# Mutating an antibody Fv against a DUF86 domain-containing protein

The target is a DUF86 domain-containing protein from a Thermoprotei archaeon.

Target sequence: MLKIFKDIQDALDELKAITRFSESDFLSNRTLRFSARFSVIQIVEAASDLGIAILEKDFSETAESYREVFTKLALKGVIKSETAEELEKMSSLRNMIIHRYWGVDDRKIYQRGRRICV

Starting Fv, with heavy (HC) and light (LC) chains each numbered sequentially: VH: QVQLKESGPGLVAPSQSLSITCTVSGFSLTDHEVNWVRQPPEKGLEWLGMIDEEGDTFYNSALKSRLSITKDNSKSQVFLKMNSLQTDDTARYYCAMTITLRPREYWGQGTLVTVSA VL: NIMMTQSPSSLAVSAGEKVTMSCKSSQSLLFELKGKNALAWYQQKPGQSPKLLIYWASNRASGVPDRFTGSGSGTDFTLTINSVQTEDLAVYYCHQFLSEPTFGGGTKLEIK

A model of the two together, with the target as the first chain:
């Protein structure tokens, strides 16, 4: 439980630090792009693990996708609709990174990372 | 229950276009990605392309100029179009969907497309 | 493009025997962001659609019996069936998803 929160917080802090660079600096720096990709995976998977546990234990619900986990959490009132929308968008980024690594669009990662940190 | 079913023309003349519809039930196309794979008779599998939950598409680079994948979320349908068919495009065409949280794949039964004069 | 080479192309064994089949990739399949190899194994029984057996090189998919074991790393991967059953008659394909997806040519398993 506590280590899941730490993993999420560490990944959010990293993404926050990365978005302090300009988009141009970000896109030209392989280390920043790799760190952002990793941070997205960490946030989505850790938040999803927590969300799945809540849905199963407290609501007897299941989910078939990372996106669906966050939609259901919002419908059950566990998280705000705004938070669910951002996590759903990050879930799509996670899927791009994992399933379509050869076609990763780092601009989308940067832009959505900026919105979460605002 | 998750189900996918391909519907296609069966027989197509060379140089013509192929259109196949994948009809899905038991899941939402706004939440899951769909892949297209073909299998020539007595041969192996070839990935053709995919459309993700947001509608973005990715294609086999060798076939990209001939392929178009689209979907209609409200009809639960994914469409494959392939232009300029030749006899070596004869294959069984499958659509498939992956459940990412509990790795499991659902495949349609496939539809045979024969390209012959 | 990452080429996938499977061997042997076919084999025949008696029920209860141990079977090992090889899959080799033209370059490493290590996905560094996950620390795992982006390799899957599929089973295709006669007249059926492919079925996912193994993902991330060694993880059994839901409902796959314990007799199926995936192993290997980098460029060399193995599917092992510890005690072959008659229902295991199929072609087995390896599949990489590190880059633009490609499949091996398949290994046909026959039961004597």
């Amino acid at each position: 439980m506590l280590k899941i929160f730490k993993d999420i917080q560490d990944a959010l802090d990293e993404l926050k630090a990365i978005t302090r660079f300009s988009e141009s600096d970000f896109l030209s720096n392989r280390t920043l792009r790799f760190s952002a990709r990793f941070s997205v995976i960490q946030i989505v998977e850790a938040a999803s693990d927590l969300g799945i546990a809540i849905l199963e234990k407290d609501f007897s619900e299941t989910a078939e996708s990372y996106r669906e986990v966050f939609t259901k959490l919002a419908l059950k009132g566990v998280i705000k609709s705004e938070t669910a929308e951002e996590l759903e968008k990050m879930s799509s980024l996670r899927n791009m990174i994992i399933h379509r690594y050869w076609g990763v669009d780092d601009r989308k990662i940067y832009q959505r990372g900026r919105r979460i940190c605002v | 229950q998750v189900q996918l079913k391909e519907s296609g023309p069966g027989l197509v003349a060379p140089s013509q276009s192929l259109s196949i519809t994948c009809t899905v039930s038991g899941f939402s196309l706004t939440d899951h990605e769909v892949n297209w794979v073909r299998q020539p008779p007595e041969k192996g599998l070839e990935w053709l392309g995919m459309i993700d939950e947001e509608g973005d598409t990715f294609y086999n680079s060798a076939l990209k100029s001939r392929l178009s994948i689209t979907k209609d979320n409200s009809k639960s349908q994914v469409f494959l179009k392939m232009n300029s068919l030749q006899t070596d495009d004869t294959a069984r065409y499958y659509c498939a969907m992956t459940i990412t949280l509990r790795p499991r794949e659902y495949w349609g039964q496939g539809t045979l497309v024969t390209v012959s004069a | 493009n990452i080429m996938m080479t499977q061997s042997p192309s076919s084999l025949a064994v008696s029920a209860g025997e141990k079977v090992t089949m090889s899959c080799k990739s033209s370059q490493s399949l290590l996905f560094e962001l996950k620390g795992k190899n982006a390799l899957a194994w599929y089973q295709q029984k006669p007249g059926q659609s492919p079925k996912l057996l193994i993902y991330w090189a060694s993880n059994r998919a839901s409902g796959v019996p314990d007799r199926f074991t995936g192993s290997g790393s980098g460029t060399d991967f193995t599917l092992t069936i510890n005690s072959v059953q008659t229902e295991d008659l199929a072609v087995y394909y390896c599949h990489q998803f590190l880059s633009e997806p490609t499949f091996g040519g398949g290994t046909k398993l026959e039961i004597k």

All structures and binding effects here are computed rather than measured, so experiments might disagree.

## Serine in place of HC Thr100

With serine in place of HC Thr100, the mutant is predicted to bind about as well as the starting design, our first reference. In CDR-H3, threonine rests against target His99, while serine only grazes target Tyr66, Arg94 and Asn95. The methyl group seems dispensable, but removing it gains nothing, so threonine stays.

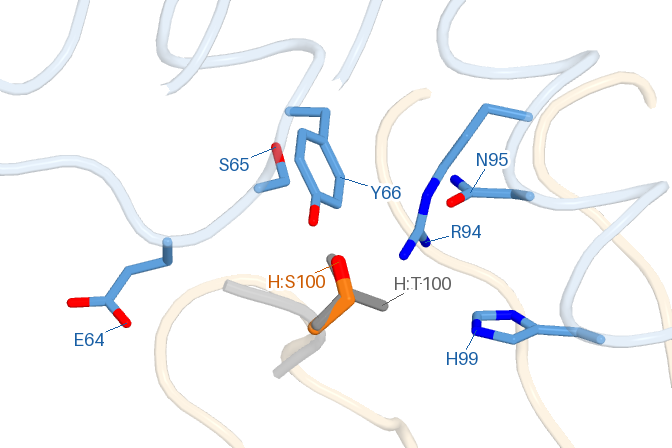
Serine (orange) in place of HC Thr100 (gray), with target residues in blue, including Tyr66, Asn95 and His99. In every panel, a dashed line is a polar contact in that particular model; some don't hold up in repeat predictions, and the text doesn't count them.

## Tyrosine in place of LC Glu100

By the model's reckoning, tyrosine in place of LC Glu100 makes a weaker binder than the reference. Either side chain at this CDR-L3 position merely brushes target Trp102, and the heavy chain even gains polar contacts with target Arg67 and Arg100. The contacts don't explain the loss.

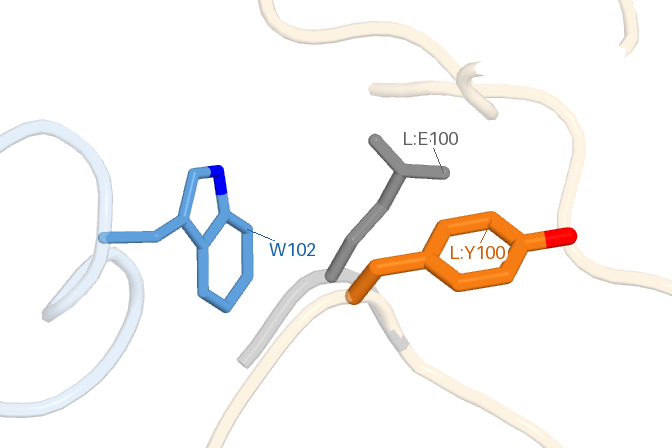
Tyrosine in place of LC Glu100, with target Trp102.

## Asparagine in place of HC Leu101, serine in place of LC Glu100

Carrying asparagine in place of HC Leu101 and serine in place of LC Glu100, the Fv is expected to bind far worse. The CDR-H3 leucine nestles against target Ile52 and the stretch from Ala63 to Tyr66, whereas the mutant cannot be placed reliably. Making a hydrophobic anchor polar is the likelier cause, though neither mutation is tested alone.

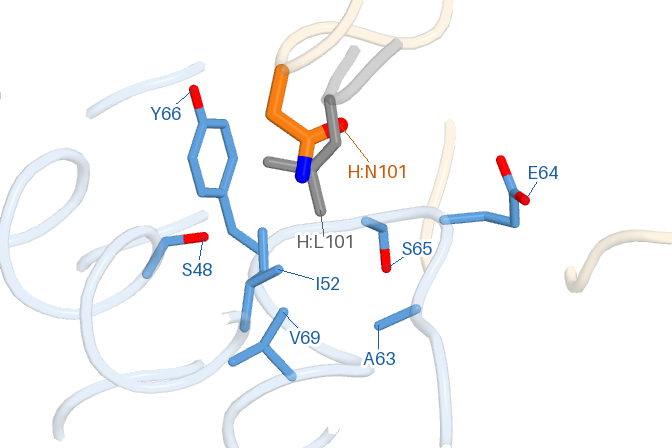
Asparagine in place of HC Leu101, with target residues including Ile52, Glu64 and Tyr66.

## Lysine in place of HC Thr98

The change is lysine in place of HC Thr98, and the modelled hold on the target tightens. Threonine at this CDR-H3 position has no consistent target contact. The longer lysine just reaches target His99, and HC Phe58 picks up target Gly103. These light contacts hardly explain the gain, but the mutant becomes the reference.

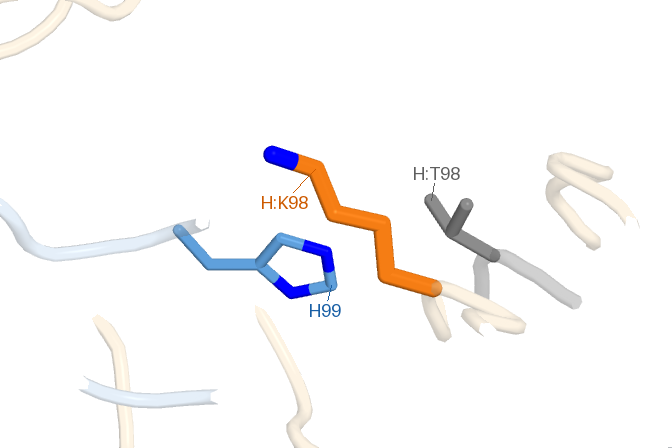
Lysine in place of HC Thr98, with target His99.

## Leucine in place of HC Ile99

Leucine in place of HC Ile99 is classed as neutral for predicted affinity. Both isomers skim target Glu64 from CDR-H3, so their branching probably matters little. HC Glu54 loses its hydrogen bond to target Ser92 at no evident cost. Isoleucine stays.

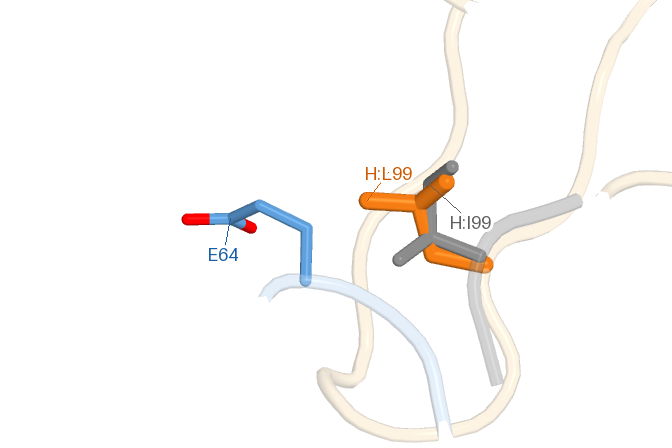
Leucine in place of HC Ile99, with target Glu64.

## Tyrosine in place of HC Phe58

With tyrosine in place of HC Phe58, computed binding looks unchanged. Either CDR-H2 ring lies against target Arg100, although tyrosine gives up target Gly103. The hydroxyl apparently adds nothing useful, and phenylalanine remains.

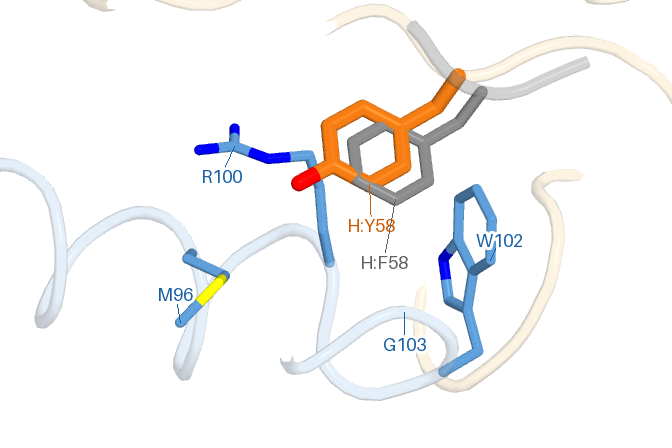
Tyrosine in place of HC Phe58, with target Met96, Arg100, Trp102 and Gly103.

## Serine in place of HC Phe27

As a variant of the reference, the Fv with serine in place of HC Phe27 is predicted to be about equally effective. The CDR-H1 ring's contact with target Glu64 disappears, while HC Leu101 gains a backbone hydrogen bond to that residue. The two may offset each other, and the reference stands.

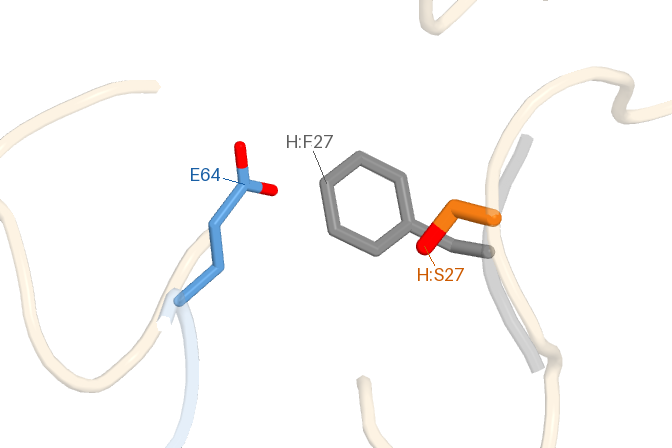
Serine in place of HC Phe27, with target Glu64.

## Glycines in place of HC Glu53 and Glu54

The model rates the mutant with glycines in place of HC Glu53 and Glu54 a weaker binder. In CDR-H2, HC Glu53 hydrogen-bonds to target Asn95 and pairs with target Arg100, while HC Glu54 hydrogen-bonds to target Ser92. The glycines keep none of this, and the salt bridge from HC Glu33 to target Arg100 also goes. Lost polar contacts and a floppier loop could both contribute, and the blame can't be divided between the mutations.

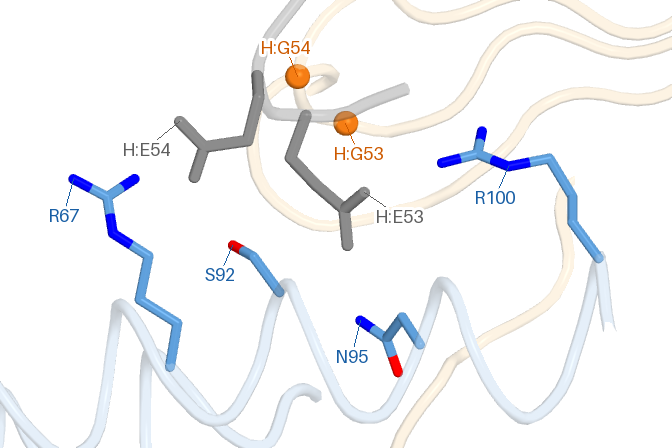
Glycines in place of HC Glu53 and Glu54, with target Arg67, Ser92, Asn95 and Arg100.

## Tryptophan in place of HC Thr100

Carrying tryptophan in place of HC Thr100, the Fv is predicted to bind worse. In this reference threonine touches target Tyr66, and tryptophan keeps that contact and adds target His99. Since serine is tolerated here, the site may simply be too cramped for an indole.

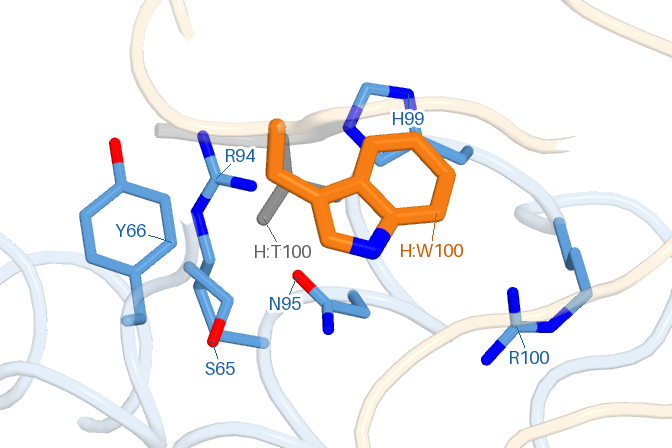
Tryptophan in place of HC Thr100, with target residues including Tyr66, Asn95 and His99.

## Leucine in place of LC Lys34

Put leucine in place of LC Lys34, and the modelled grip loosens. The CDR-L1 lysine forms a salt bridge with target Glu45 and leans on target Ile98, despite sitting near the target's positive Arg94. Leucine touches target Ile41 and Ile98 but cannot pair charges, and neighbouring LC Phe31 and Leu33 lose some packing. Those losses seem to outweigh a new salt bridge from LC Glu32 to target Arg30.

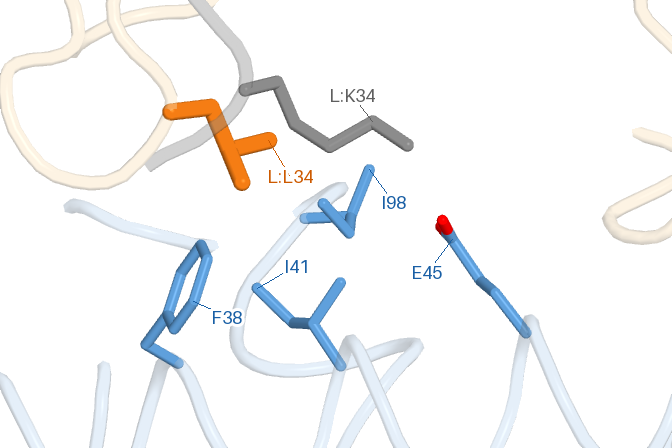
Leucine in place of LC Lys34, with target Phe38, Ile41, Glu45 and Ile98.

## Glutamine in place of LC Glu100

Glutamine in place of LC Glu100 comes out affinity-neutral in the prediction and is not kept. Both residues only graze target Trp102. The negative charge appears unnecessary, which suggests that tyrosine's earlier penalty has another source, perhaps bulk.

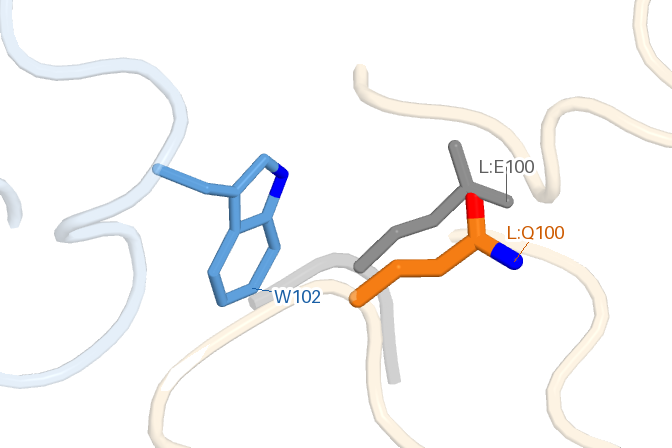
Glutamine in place of LC Glu100, with target Trp102.

## Tryptophan in place of LC Phe97, proline in place of LC Glu100

With tryptophan in place of LC Phe97 and proline in place of LC Glu100, computed binding improves. Both original CDR-L3 residues scarcely reach target Trp102. Tryptophan, which has a ring NH that phenylalanine lacks, hydrogen-bonds to the backbone of target Ile98 and rests on target His99. Proline settles against target Trp102, which also gains contact with HC Phe58 and a hydrogen bond with the LC Ser99 backbone.

This closer fit plausibly repays a lost hydrogen bond between HC Glu33 and target His99. Neither mutation can be credited alone, and both enter the reference.

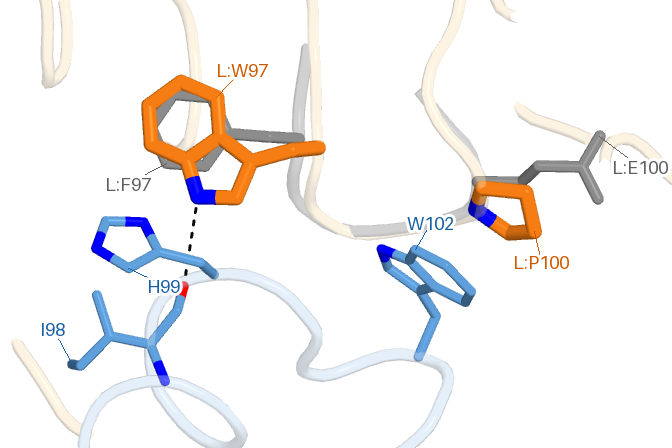
Tryptophan in place of LC Phe97 and proline in place of LC Glu100, with target Ile98, His99 and Trp102.

## Tryptophan in place of LC Leu33, arginine in place of LC Pro101

The mutant with tryptophan in place of LC Leu33 and arginine in place of LC Pro101 is predicted to be a far weaker binder. Leucine fits against the target's helical Phe34, Arg37, Phe38 and Ile41, of which tryptophan keeps only Phe38 and Ile41. Arginine abandons proline's contact with target Trp102 and just brushes target His99. The pose shifts, and HC Glu33 and Met50 lose target Arg100. Either larger residue could be disrupting the fit.

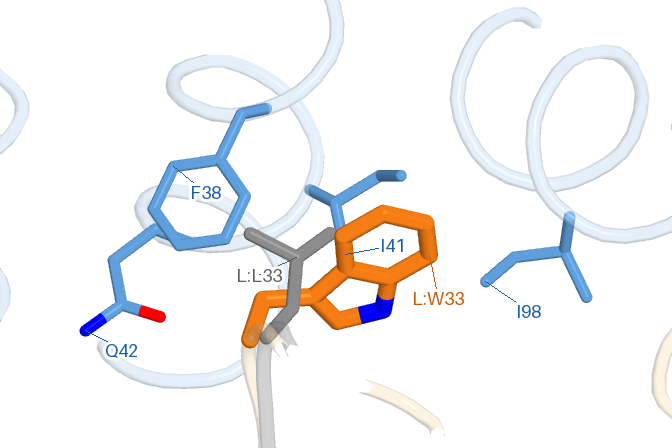
Tryptophan in place of LC Leu33, with the old binder overlaid on the new pose beside target Phe38, Ile41, Gln42 and Ile98.

## Tyrosine in place of HC Glu53

By the model's estimate, tyrosine in place of HC Glu53 weakens binding. Tyrosine hydrogen-bonds to target Ser92 and lies against it, but forfeits glutamate's links to target Asn95 and Arg100. The HC Glu33 salt bridge to that arginine again disappears. As with the glycines, disturbing this acidic cluster looks costly.

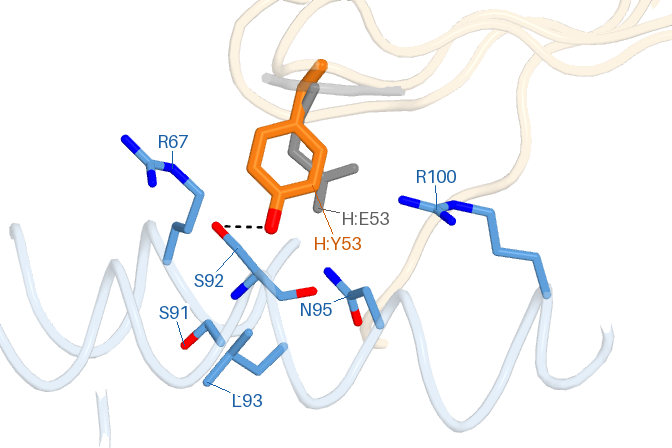
Tyrosine in place of HC Glu53, with target residues including Ser92, Asn95 and Arg100.

## Serine in place of HC Thr100, in the current reference

Carrying serine in place of HC Thr100, the Fv is again expected to bind like the reference. Threonine now sits against target Asn95, while serine lightly touches that residue and its surroundings. Either small side chain seems adequate, and threonine stays.

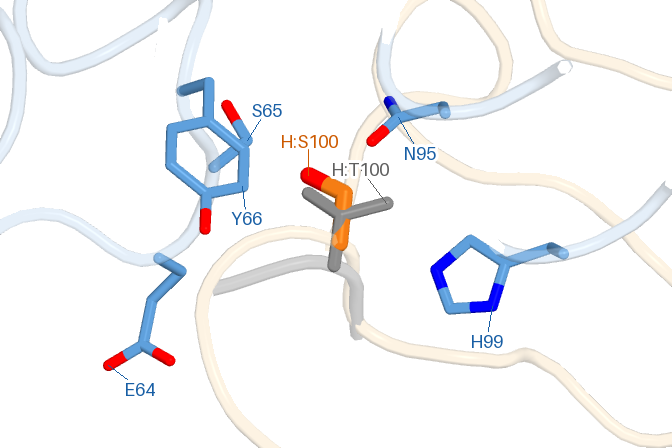
Serine in place of HC Thr100, with target Glu64, Ser65, Tyr66, Asn95 and His99.

## Phenylalanine in place of HC His32

Phenylalanine in place of HC His32 leaves the modelled hold neither tighter nor looser. Both CDR-H1 rings lie along the target loop at Glu64 and Ser65, so shape may matter more than polarity. Histidine is retained.

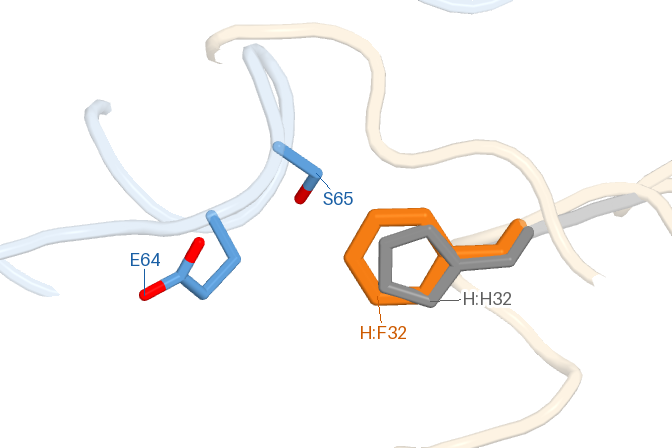
Phenylalanine in place of HC His32, with target Glu64 and Ser65.

## Tryptophan in place of HC Pro103

Tryptophan in place of HC Pro103 is predicted to enhance affinity. The CDR-H3 proline makes no lasting target contact, whereas the indole reaches target His99. HC Thr100 also gains that histidine and a hydrogen bond to target Asn95, although HC Leu101 loses target Ala63. Added aromatic surface, a less constrained backbone or both may be responsible. The mutation is kept.

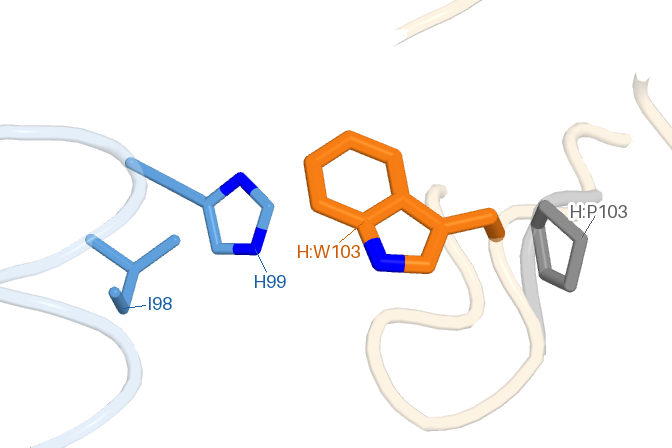
Tryptophan in place of HC Pro103, with target Ile98 and His99.

## The resulting design and what the target wants

The best design carries HC Lys98, HC Trp103, LC Trp97 and LC Pro100. It is predicted to bind far better than the start, with a confidently modelled interface.

Final sequence: VH: QVQLKESGPGLVAPSQSLSITCTVSGFSLTDHEVNWVRQPPEKGLEWLGMIDEEGDTFYNSALKSRLSITKDNSKSQVFLKMNSLQTDDTARYYCAMKITLRWREYWGQGTLVTVSA VL: NIMMTQSPSSLAVSAGEKVTMSCKSSQSLLFELKGKNALAWYQQKPGQSPKLLIYWASNRASGVPDRFTGSGSGTDFTLTINSVQTEDLAVYYCHQWLSPPTFGGGTKLEIK

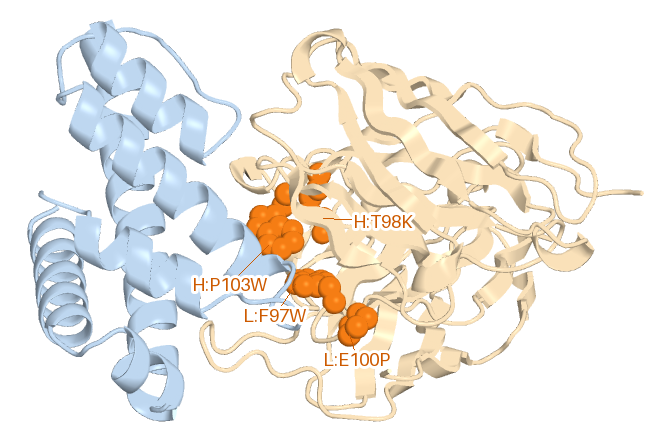
The final complex, with the target pale blue, the binder pale orange and the mutated side chains as orange spheres.

The predictions favor close packing around target Ile98, His99 and Trp102. Every accepted mutant brings a new side chain to target His99 (HC Lys98, LC Trp97 or HC Trp103), while LC Pro100 and Pro101 cover target Trp102. They also favor keeping HC Leu101 and LC Leu33 as hydrophobic anchors, LC Lys34 opposite target Glu45, and the acidic HC Glu33, Asp52, Glu53 and Glu54 facing target Ser92, Asn95 and Arg100.

They argue for a small residue at HC 100, and against tyrosine at LC 100 or replacing HC Glu53 or LC Lys34 with uncharged residues. The largest predicted losses come from double mutants that replace an anchoring leucine, so those positions are best left alone.